# A nanobody against a (2Fe-2S) ferredoxin domain, substitution by substitution

The surface covered by this nanobody consisted of two helical stretches and their adjoining loops, with methionines and leucines lying among acidic and small polar residues. It belonged to a (2Fe-2S) ferredoxin domain-containing protein from Bacillota. Nothing was measured experimentally: all structures and binding outcomes were computational predictions.

Target sequence: MKIAICTGSKCTFYGSSHIIESLEDLQESMQTMEGIRDDFVLEIELLPCEGHCKGDEKVAPLVYVDGEAVPMATGPMIMERVLNEAMRID

Starting nanobody (VHH): QVQLQESGGGLVQAGGSLRLSCVASGRITDSDFMVWFRQAPGKERKFVAAILYEILVYAESVKGRFTISRDNAKNTVHLQMNSLKPEDTAVYYCHSYSMRTKENYWGKGTQVTVSS

Folding the sequences together gives this model.
Amino acid sequence: MKIAICTGSKCTFYGSSHIIESLEDLQESMQTMEGIRDDFVLEIELLPCEGHCKGDEKVAPLVYVDGEAVPMATGPMIMERVLNEAMRID
Amino acid sequence: QVQLQESGGGLVQAGGSLRLSCVASGRITDSDFMVWFRQAPGKERKFVAAILYEILVYAESVKGRFTISRDNAKNTVHLQMNSLKPEDTAVYYCHSYSMRTKENYWGKGTQVTVSS
Repeated sequence: MKIAICTGSKCTFYGSSHIIESLEDLQESMQTMEGIRDDFVLEIELLPCEGHCKGDEKVAPLVYVDGEAVPMATGPMIMERVLNEAMRID
Repeated sequence: QVQLQESGGGLVQAGGSLRLSCVASGRITDSDFMVWFRQAPGKERKFVAAILYEILVYAESVKGRFTISRDNAKNTVHLQMNSLKPEDTAVYYCHSYSMRTKENYWGKGTQVTVSS
């Protein structure tokens, strides 16, 4: 699973650094958590600003979950996506 | 050390409901990952539902039928089980993981039996 996070100045202002910290803490915790899929890998990628959030505050912070754009992202919102994929739900 | 105690299991007919409770002996907070697992005879323990902060995660087999909730003031986690099926028959285990200390704790389990 790949999470790409926009690091442009507007996205940083609206909290992308908190999202990054939450995901890094979750990634580390998954090494010791029970019920995680054996083959689950969380990749965190930091992206330069591509201009999508300029002039429209309703987009920032922008995160991509396996290439799907998630505007106005929050830590809990992205963590939920990660946990739904990481847990052995079947 | 945290000790977990499950209750609320029992025998119920298919289509019925049960409410499981898990009481922790130590303080639990929103940053504690609280999980229900279940284990049918002769099978591996499987994930059922989890809660972390406002995040709720469910196994596909229980989504829409089971609801996990937390009452931090009472150090209690609940699993509301509706529309129960014979395949829900298992021992249900309460589990906690602290993201702060990286420690895992397990309850002794409570039996749920769903008759057809």

Numbering runs sequentially along each chain and follows no antibody scheme. In each round, a script made substitutions in the incumbent, the best binder so far. They came in pairs, so each outcome belonged to the pair.

## Round 1: H95R/K102T

H95R/K102T likely disfavored complex formation strongly, and the starting design remained the incumbent. In the binder's CDR3, H95 had rested against target E34, while K102 had formed a salt bridge with target D25 and a hydrogen bond with S29. Threonine cannot form that bridge, but the variant could not be placed reliably, leaving its contacts unknown.

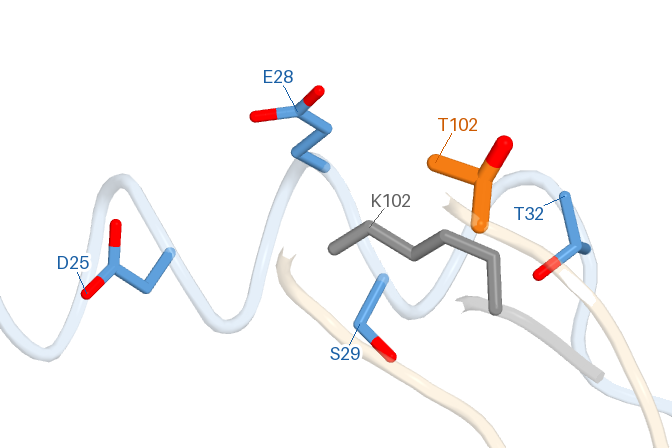
Binder K102T near target D25, E28, S29 and T32, with the old side chain gray, the new one orange and target residues blue. Dashes in these pictures mark polar contacts in a single prediction; the text follows the consensus of the predictions, so the two can differ.

## Round 2: F33M/K102R

Variant F33M/K102R gave a predicted affinity gain and became the incumbent. In CDR1, methionine kept phenylalanine's contacts with target M33 and M87 but not L83. Arginine kept lysine's bonds to target D25 and S29 and added a salt bridge to E28. Its broad charged group may have suited this acidic patch, although flexible methionine could also have helped. The binder's framework lost a backbone hydrogen bond to target I89 and gained a hydrogen bond to D90.

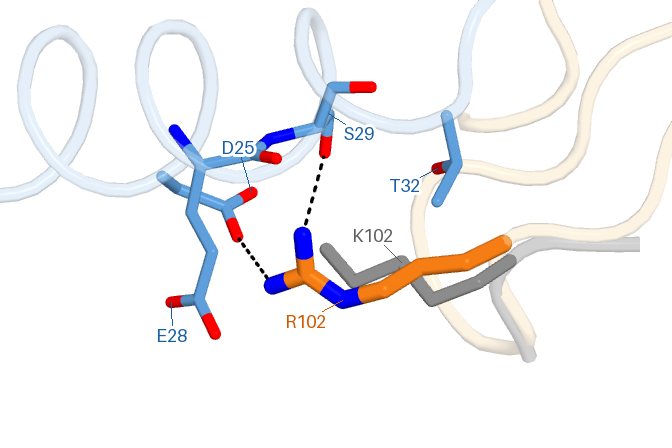
Binder K102R beside target D25, E28, S29 and T32.

## Round 3: D32T/I55V

With D32T/I55V, binding was expected to increase relative to the incumbent, and both substitutions were carried forward. CDR1 position 32 had no steady contact before or after. In CDR2, isoleucine had touched target M79, E80 and L83; valine touched P76, M79 and E80. Binder M33 and L52 now reached target L83, and L52 also met target M79. The smaller side chain may have let its neighbors settle closer.

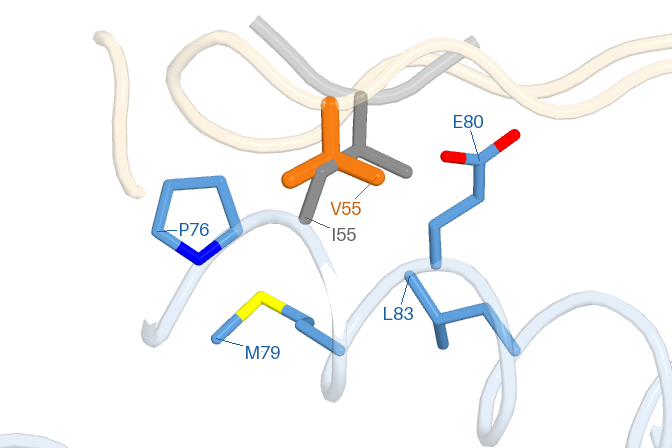
Binder I55V among target P76, M79, E80 and L83.

## Round 4: L52F/Y53F

In the L52F/Y53F variant, the modelled interaction was greatly weakened, so the pair was dropped. Binder L52 had lain against target M79 and L83, whereas phenylalanine reached only M79. Its CDR2 neighbor at position 53 lost contact with target M79, as did binder V55. A rigid ring at position 52 perhaps fitted this surface poorly.

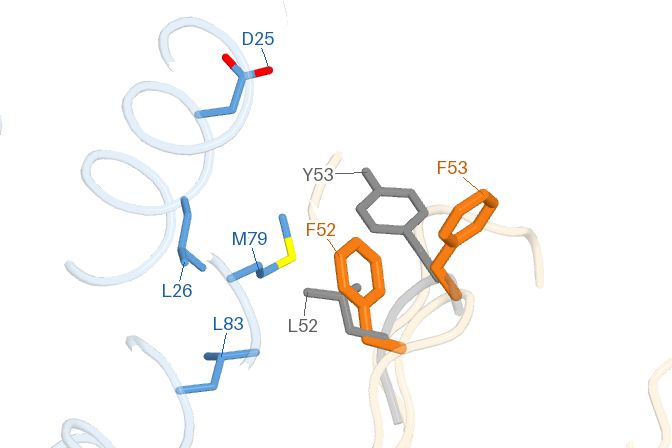
Binder L52F/Y53F with target D25, L26, M79 and L83.

## Round 5: V35I/L52V

The predicted binding verdict on V35I/L52V was much worse. CDR1 position 35 only grazed the target with either side chain. Valine at position 52 merely brushed target M79 and L83, where leucine had packed. Together with the previous round, this suggested that reach and shape mattered there as well as hydrophobicity.

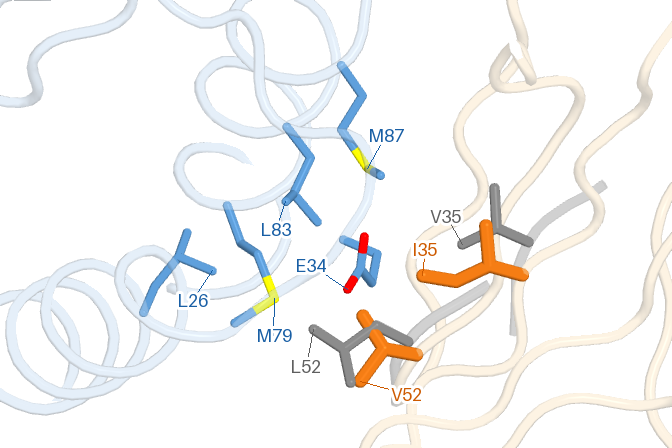
Binder V35I/L52V with target L26, E34, M79, L83 and M87.

## Round 6: M33F/M99R

Put simply, M33F/M99R was predicted to make the binder stick far less tightly. In CDR3, M99 had lain along target D25, L26 and S29; arginine only skimmed S29, forming no salt bridge despite the nearby acid. Phenylalanine at binder position 33 kept target M33 and L83 but lost M87. Lost packing at either site could have contributed.

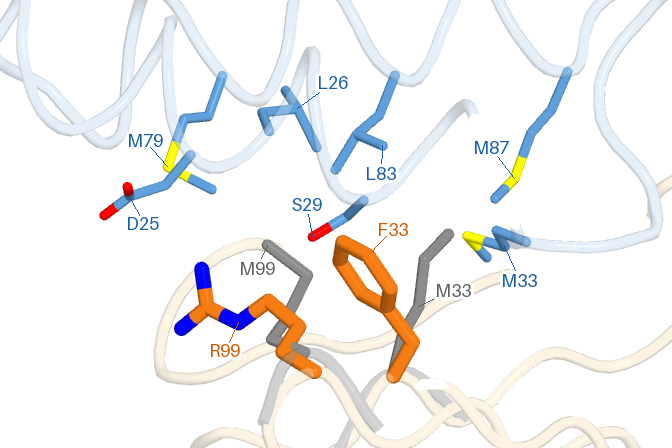
Binder M33F/M99R with target D25, L26, S29, M33, M79, L83 and M87.

## Round 7: V55A/H95L

V55A/H95L likely disfavored complex formation in the prediction. Alanine retained target M79 and E80 but no longer reached P76. In the incumbent, H95 hydrogen-bonded to the backbone of target E34; leucine, with no polar side-chain atoms, could only lean against that residue. Either loss might have explained the decline.

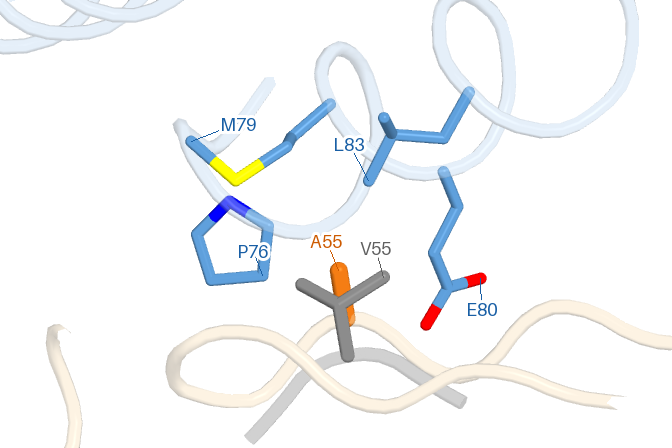
Binder V55A beside target P76, M79, E80 and L83.

## Round 8: M33F/Y97N

Variant M33F/Y97N brought a large predicted affinity loss. In CDR3, Y97 had covered target S29, T32 and M33, hydrogen-bonding to T32 and the S29 backbone. Asparagine kept only the T32 bond and the M33 contact, presumably being too small to cover the same area. Binder F33 missed target L83, and binder L52 came away from target M79 and L83.

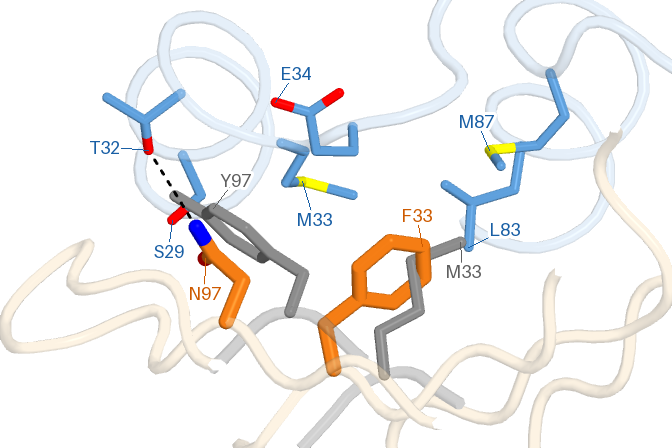
Binder M33F/Y97N with target S29, T32, M33, E34, L83 and M87.

## Round 9: H95F/M99K

Once H95F/M99K was introduced, binding was expected to decrease relative to the incumbent. Phenylalanine exchanged histidine's backbone hydrogen bond for packing against target M33 and E34. Lysine formed a salt bridge with target D25 but gave up methionine's packing along D25, L26 and S29. The new charge pair apparently did not repay the combined losses.

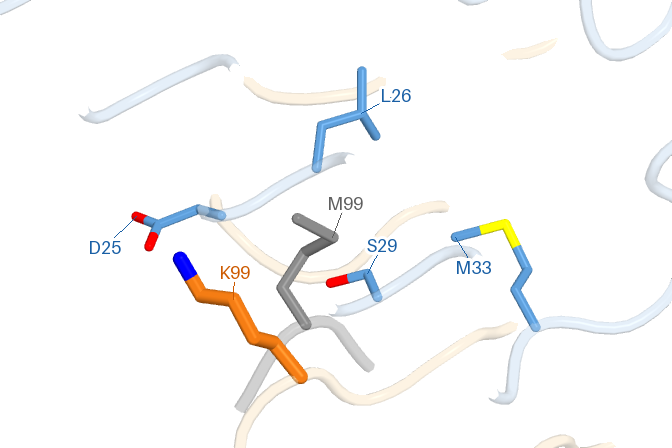
Binder M99K near target D25, L26, S29 and M33.

## Round 10: Y53A/R102I

In the Y53A/R102I variant, the computed interaction was weakened. Alanine lost tyrosine's contact with target M79, and binder L52 lost its packing too. The incumbent's R102 had by now centered on target E28, packing against it and forming a salt bridge. Uncharged isoleucine could not pair with that acid and lay against target T32 instead.

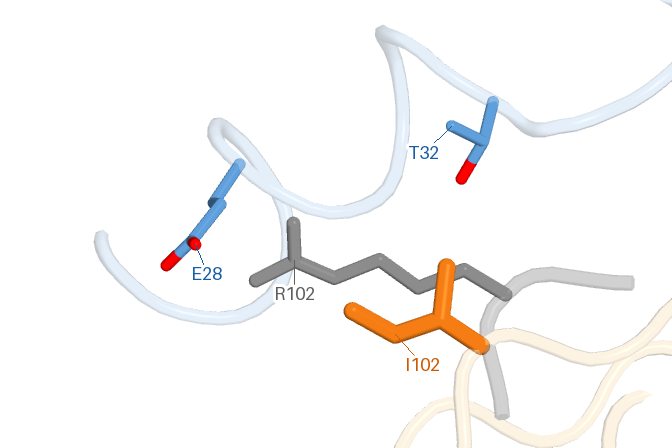
Binder R102I with target E28 and T32.

## Round 11: H95N/R102G

The verdict on H95N/R102G was that predicted binding worsened. Asparagine, though polar, touched target E34 without reproducing histidine's hydrogen bond to its backbone. Glycine removed the salt bridge to target E28 and scarcely reached T32. Binder N104 also lost its hold on target E34, suggesting a broader loosening of CDR3.

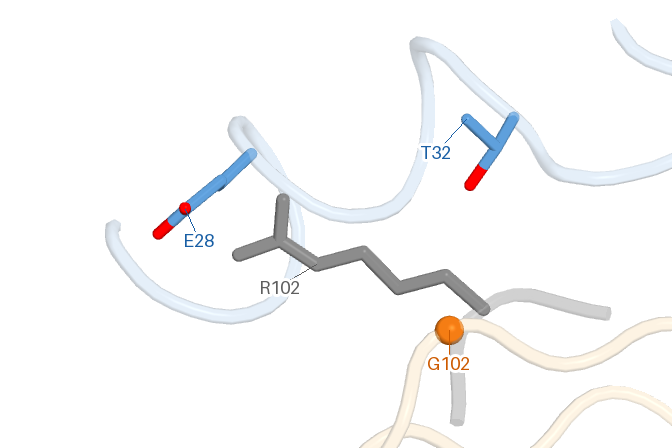
Binder R102G with target E28 and T32.

## Round 12: M33K/V55I

In plain terms, M33K/V55I was expected to make the binder hold on far less tightly. Lysine kept target M33 but lost L83 and M87, plausibly because a charge suited that nonpolar patch poorly. Isoleucine kept valine's contacts and added target L83, yet binder L52 lost target M79 and L83. More contact at one residue did not mean a better predicted interface.

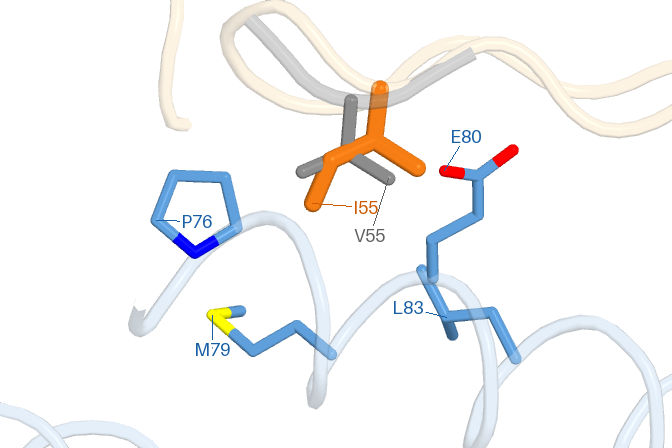
Binder V55I among target P76, M79, E80 and L83.

## Round 13: M33F/R102K

M33F/R102K, which reversed round 2, was judged likely to disfavor complex formation. Lysine preserved the salt bridge to target E28, while phenylalanine lost target M87. Binder framework residue W106 also stopped packing against target E34 and G35. The contacts pointed more toward position 33, although neither substitution was tested alone.

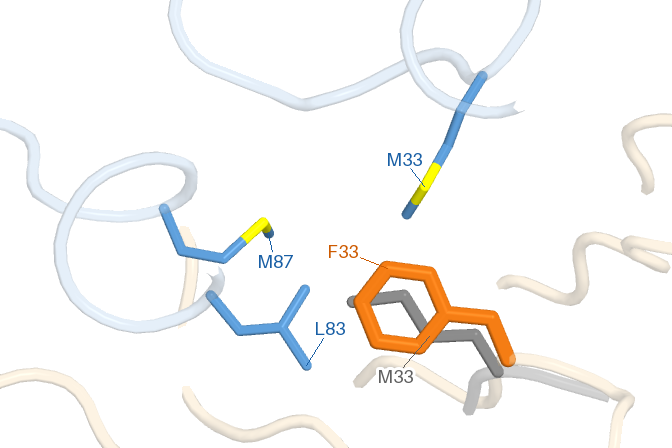
Binder M33F against target M33, L83 and M87.

## Round 14: L52M/H95R

Variant L52M/H95R led to a large predicted loss of affinity. It replaced the leucine lying on target M79 and L83 and the histidine bonded to the target's E34 backbone. No dependable pose emerged, so contacts could not explain the result. H95R had accompanied the same outcome in round 1, which cast suspicion on it without isolating it.

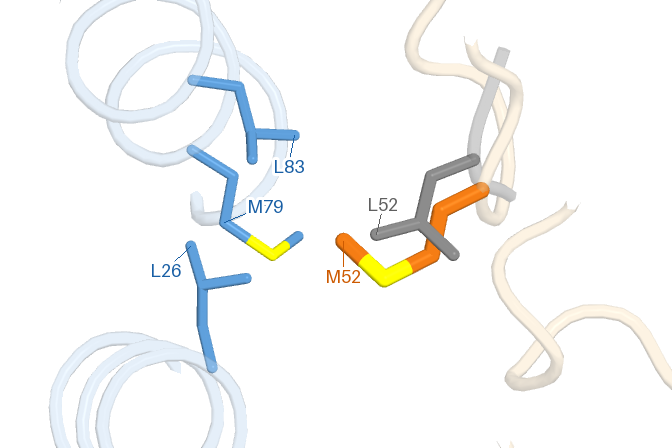
Binder L52M near target L26, M79 and L83.

## Round 15: M33L/L56I

With M33L/L56I, binding was expected to stay about level with the incumbent, which was retained. Leucine touched target M33 but not L83 or M87, and CDR2 position 56 only brushed target E80 either way. The contacts did not explain why reduced packing cost so little.

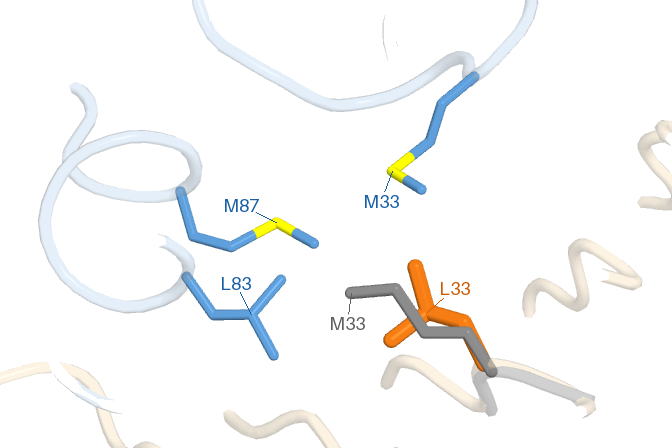
Binder M33L against target M33, L83 and M87.

## Round 16: E54M/Y97F

In the E54M/Y97F variant, the modelled interaction was roughly preserved, and the incumbent stayed. In CDR2, methionine met target P76 as glutamate had. Phenylalanine lost tyrosine's hydrogen bonds but still covered target S29, T32 and M33, suggesting that the ring mattered more than its hydroxyl.

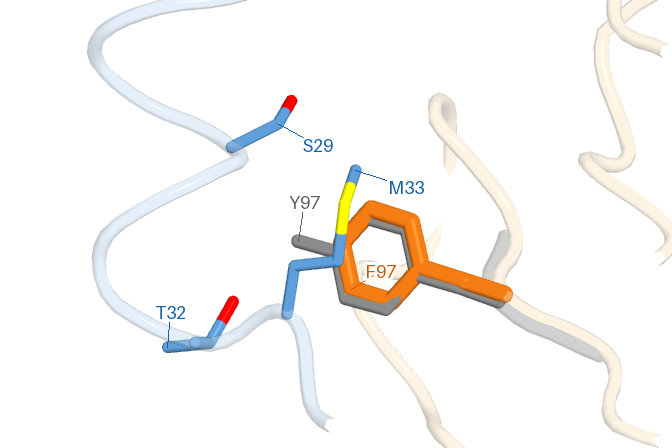
Binder Y97F beside target S29, T32 and M33.

## Round 17: Y97H/R102K

The predicted binding verdict on Y97H/R102K was essentially steady, and the pair was not adopted. Histidine, another flat ring, covered target S29, T32 and M33 and hydrogen-bonded to S29. Lysine formed its salt bridge with target D25, where arginine had used E28. Either positive side chain seemed workable here, at least in this combination.

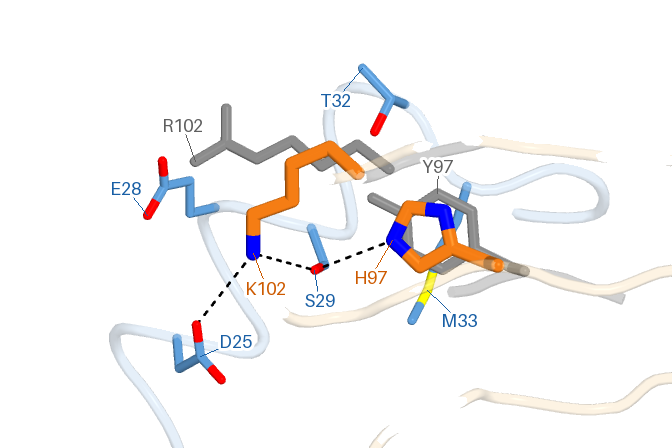
Binder Y97H/R102K with target D25, E28, S29, T32 and M33.

## Round 18: L52N/Y97E

Put simply, L52N/Y97E was predicted to make the binder stick much less tightly. Its placement was too uncertain to assign contacts. On chemical grounds, asparagine probably suited target M79 and L83 less well than leucine, while glutamate replaced the ring over target S29, T32 and M33 with a negative charge near an already acidic surface.

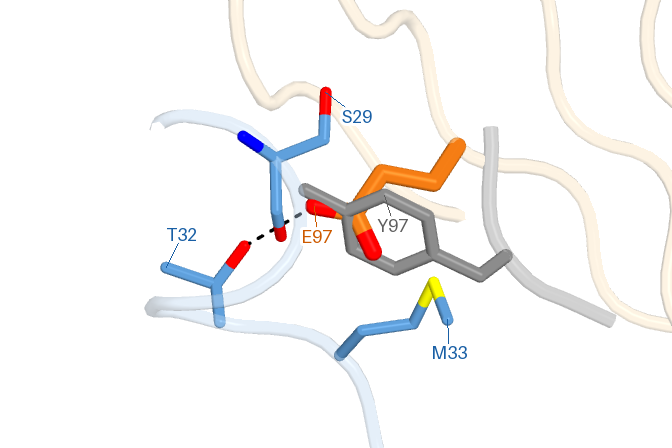
Binder Y97E near target S29, T32 and M33.

## Round 19: E54D/V55P

E54D/V55P likely disfavored complex formation by a wide predicted margin. Binder E54 had touched target P76, and V55 had touched target P76, M79 and E80; the variant had no trustworthy pose. Proline restricts the backbone and removes its amide hydrogen, so it may have distorted CDR2, though the shorter aspartate could also have contributed.

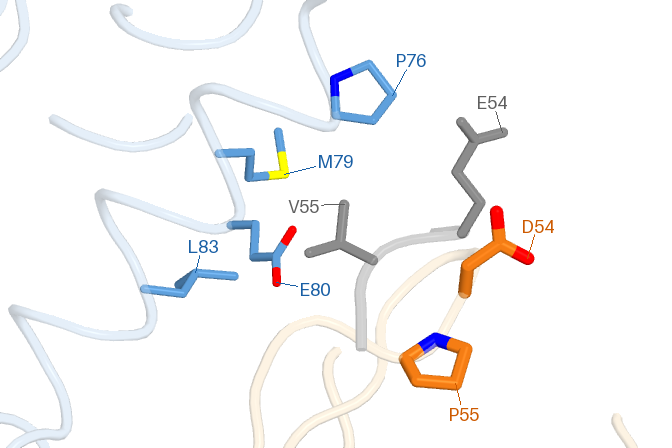
Binder E54D/V55P, laid onto the incumbent's pose, with target P76, M79, E80 and L83.

## The design carrying D32T/F33M/I55V/K102R

The best design overall was the incumbent from round 3, which combined D32T/F33M/I55V/K102R. It was predicted to bind far better than the starting nanobody, with moderate confidence in its modelled interface.

Final sequence: QVQLQESGGGLVQAGGSLRLSCVASGRITDSTMMVWFRQAPGKERKFVAAILYEVLVYAESVKGRFTISRDNAKNTVHLQMNSLKPEDTAVYYCHSYSMRTRENYWGKGTQVTVSS

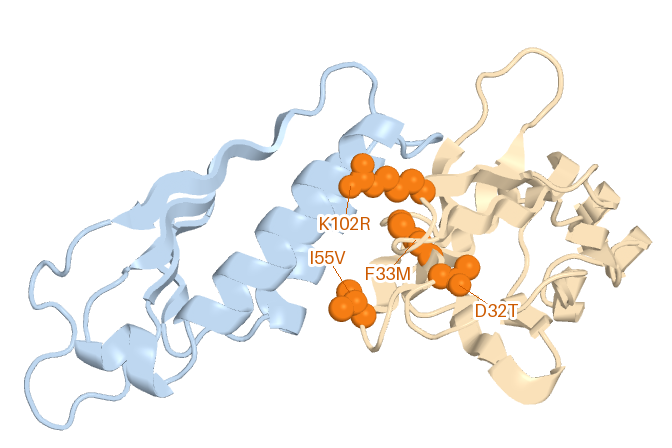
The whole final complex, with the target pale blue, the binder pale orange and the side chains changed by D32T/F33M/I55V/K102R as orange spheres.

## What this target wants from a binder

Along the target helix bearing P76, M79, L83 and M87, the predictions favored medium-sized nonpolar side chains: methionine at binder position 33, leucine at 52 and valine at 55. Leucine was tolerated at 33, as was methionine at 54. Binder Y53, V57 and framework F47 completed this side of the interface.

Across target D25 to G35, they favored a ring at binder position 97, whether tyrosine, phenylalanine or histidine, with methionine at 99 and a positive charge at 102, arginine in the best design. Binder H95, N104 and W106 hydrogen-bonded to target E34, and every variant that replaced H95 fared worse.

Because substitutions were paired, the warnings for single binder positions remain inferences. The predictions argued against replacing L52 or H95, placing phenylalanine or lysine at 33, alanine or proline at 55, asparagine or glutamate at 97, or a positive charge at 99, and removing the charge at 102.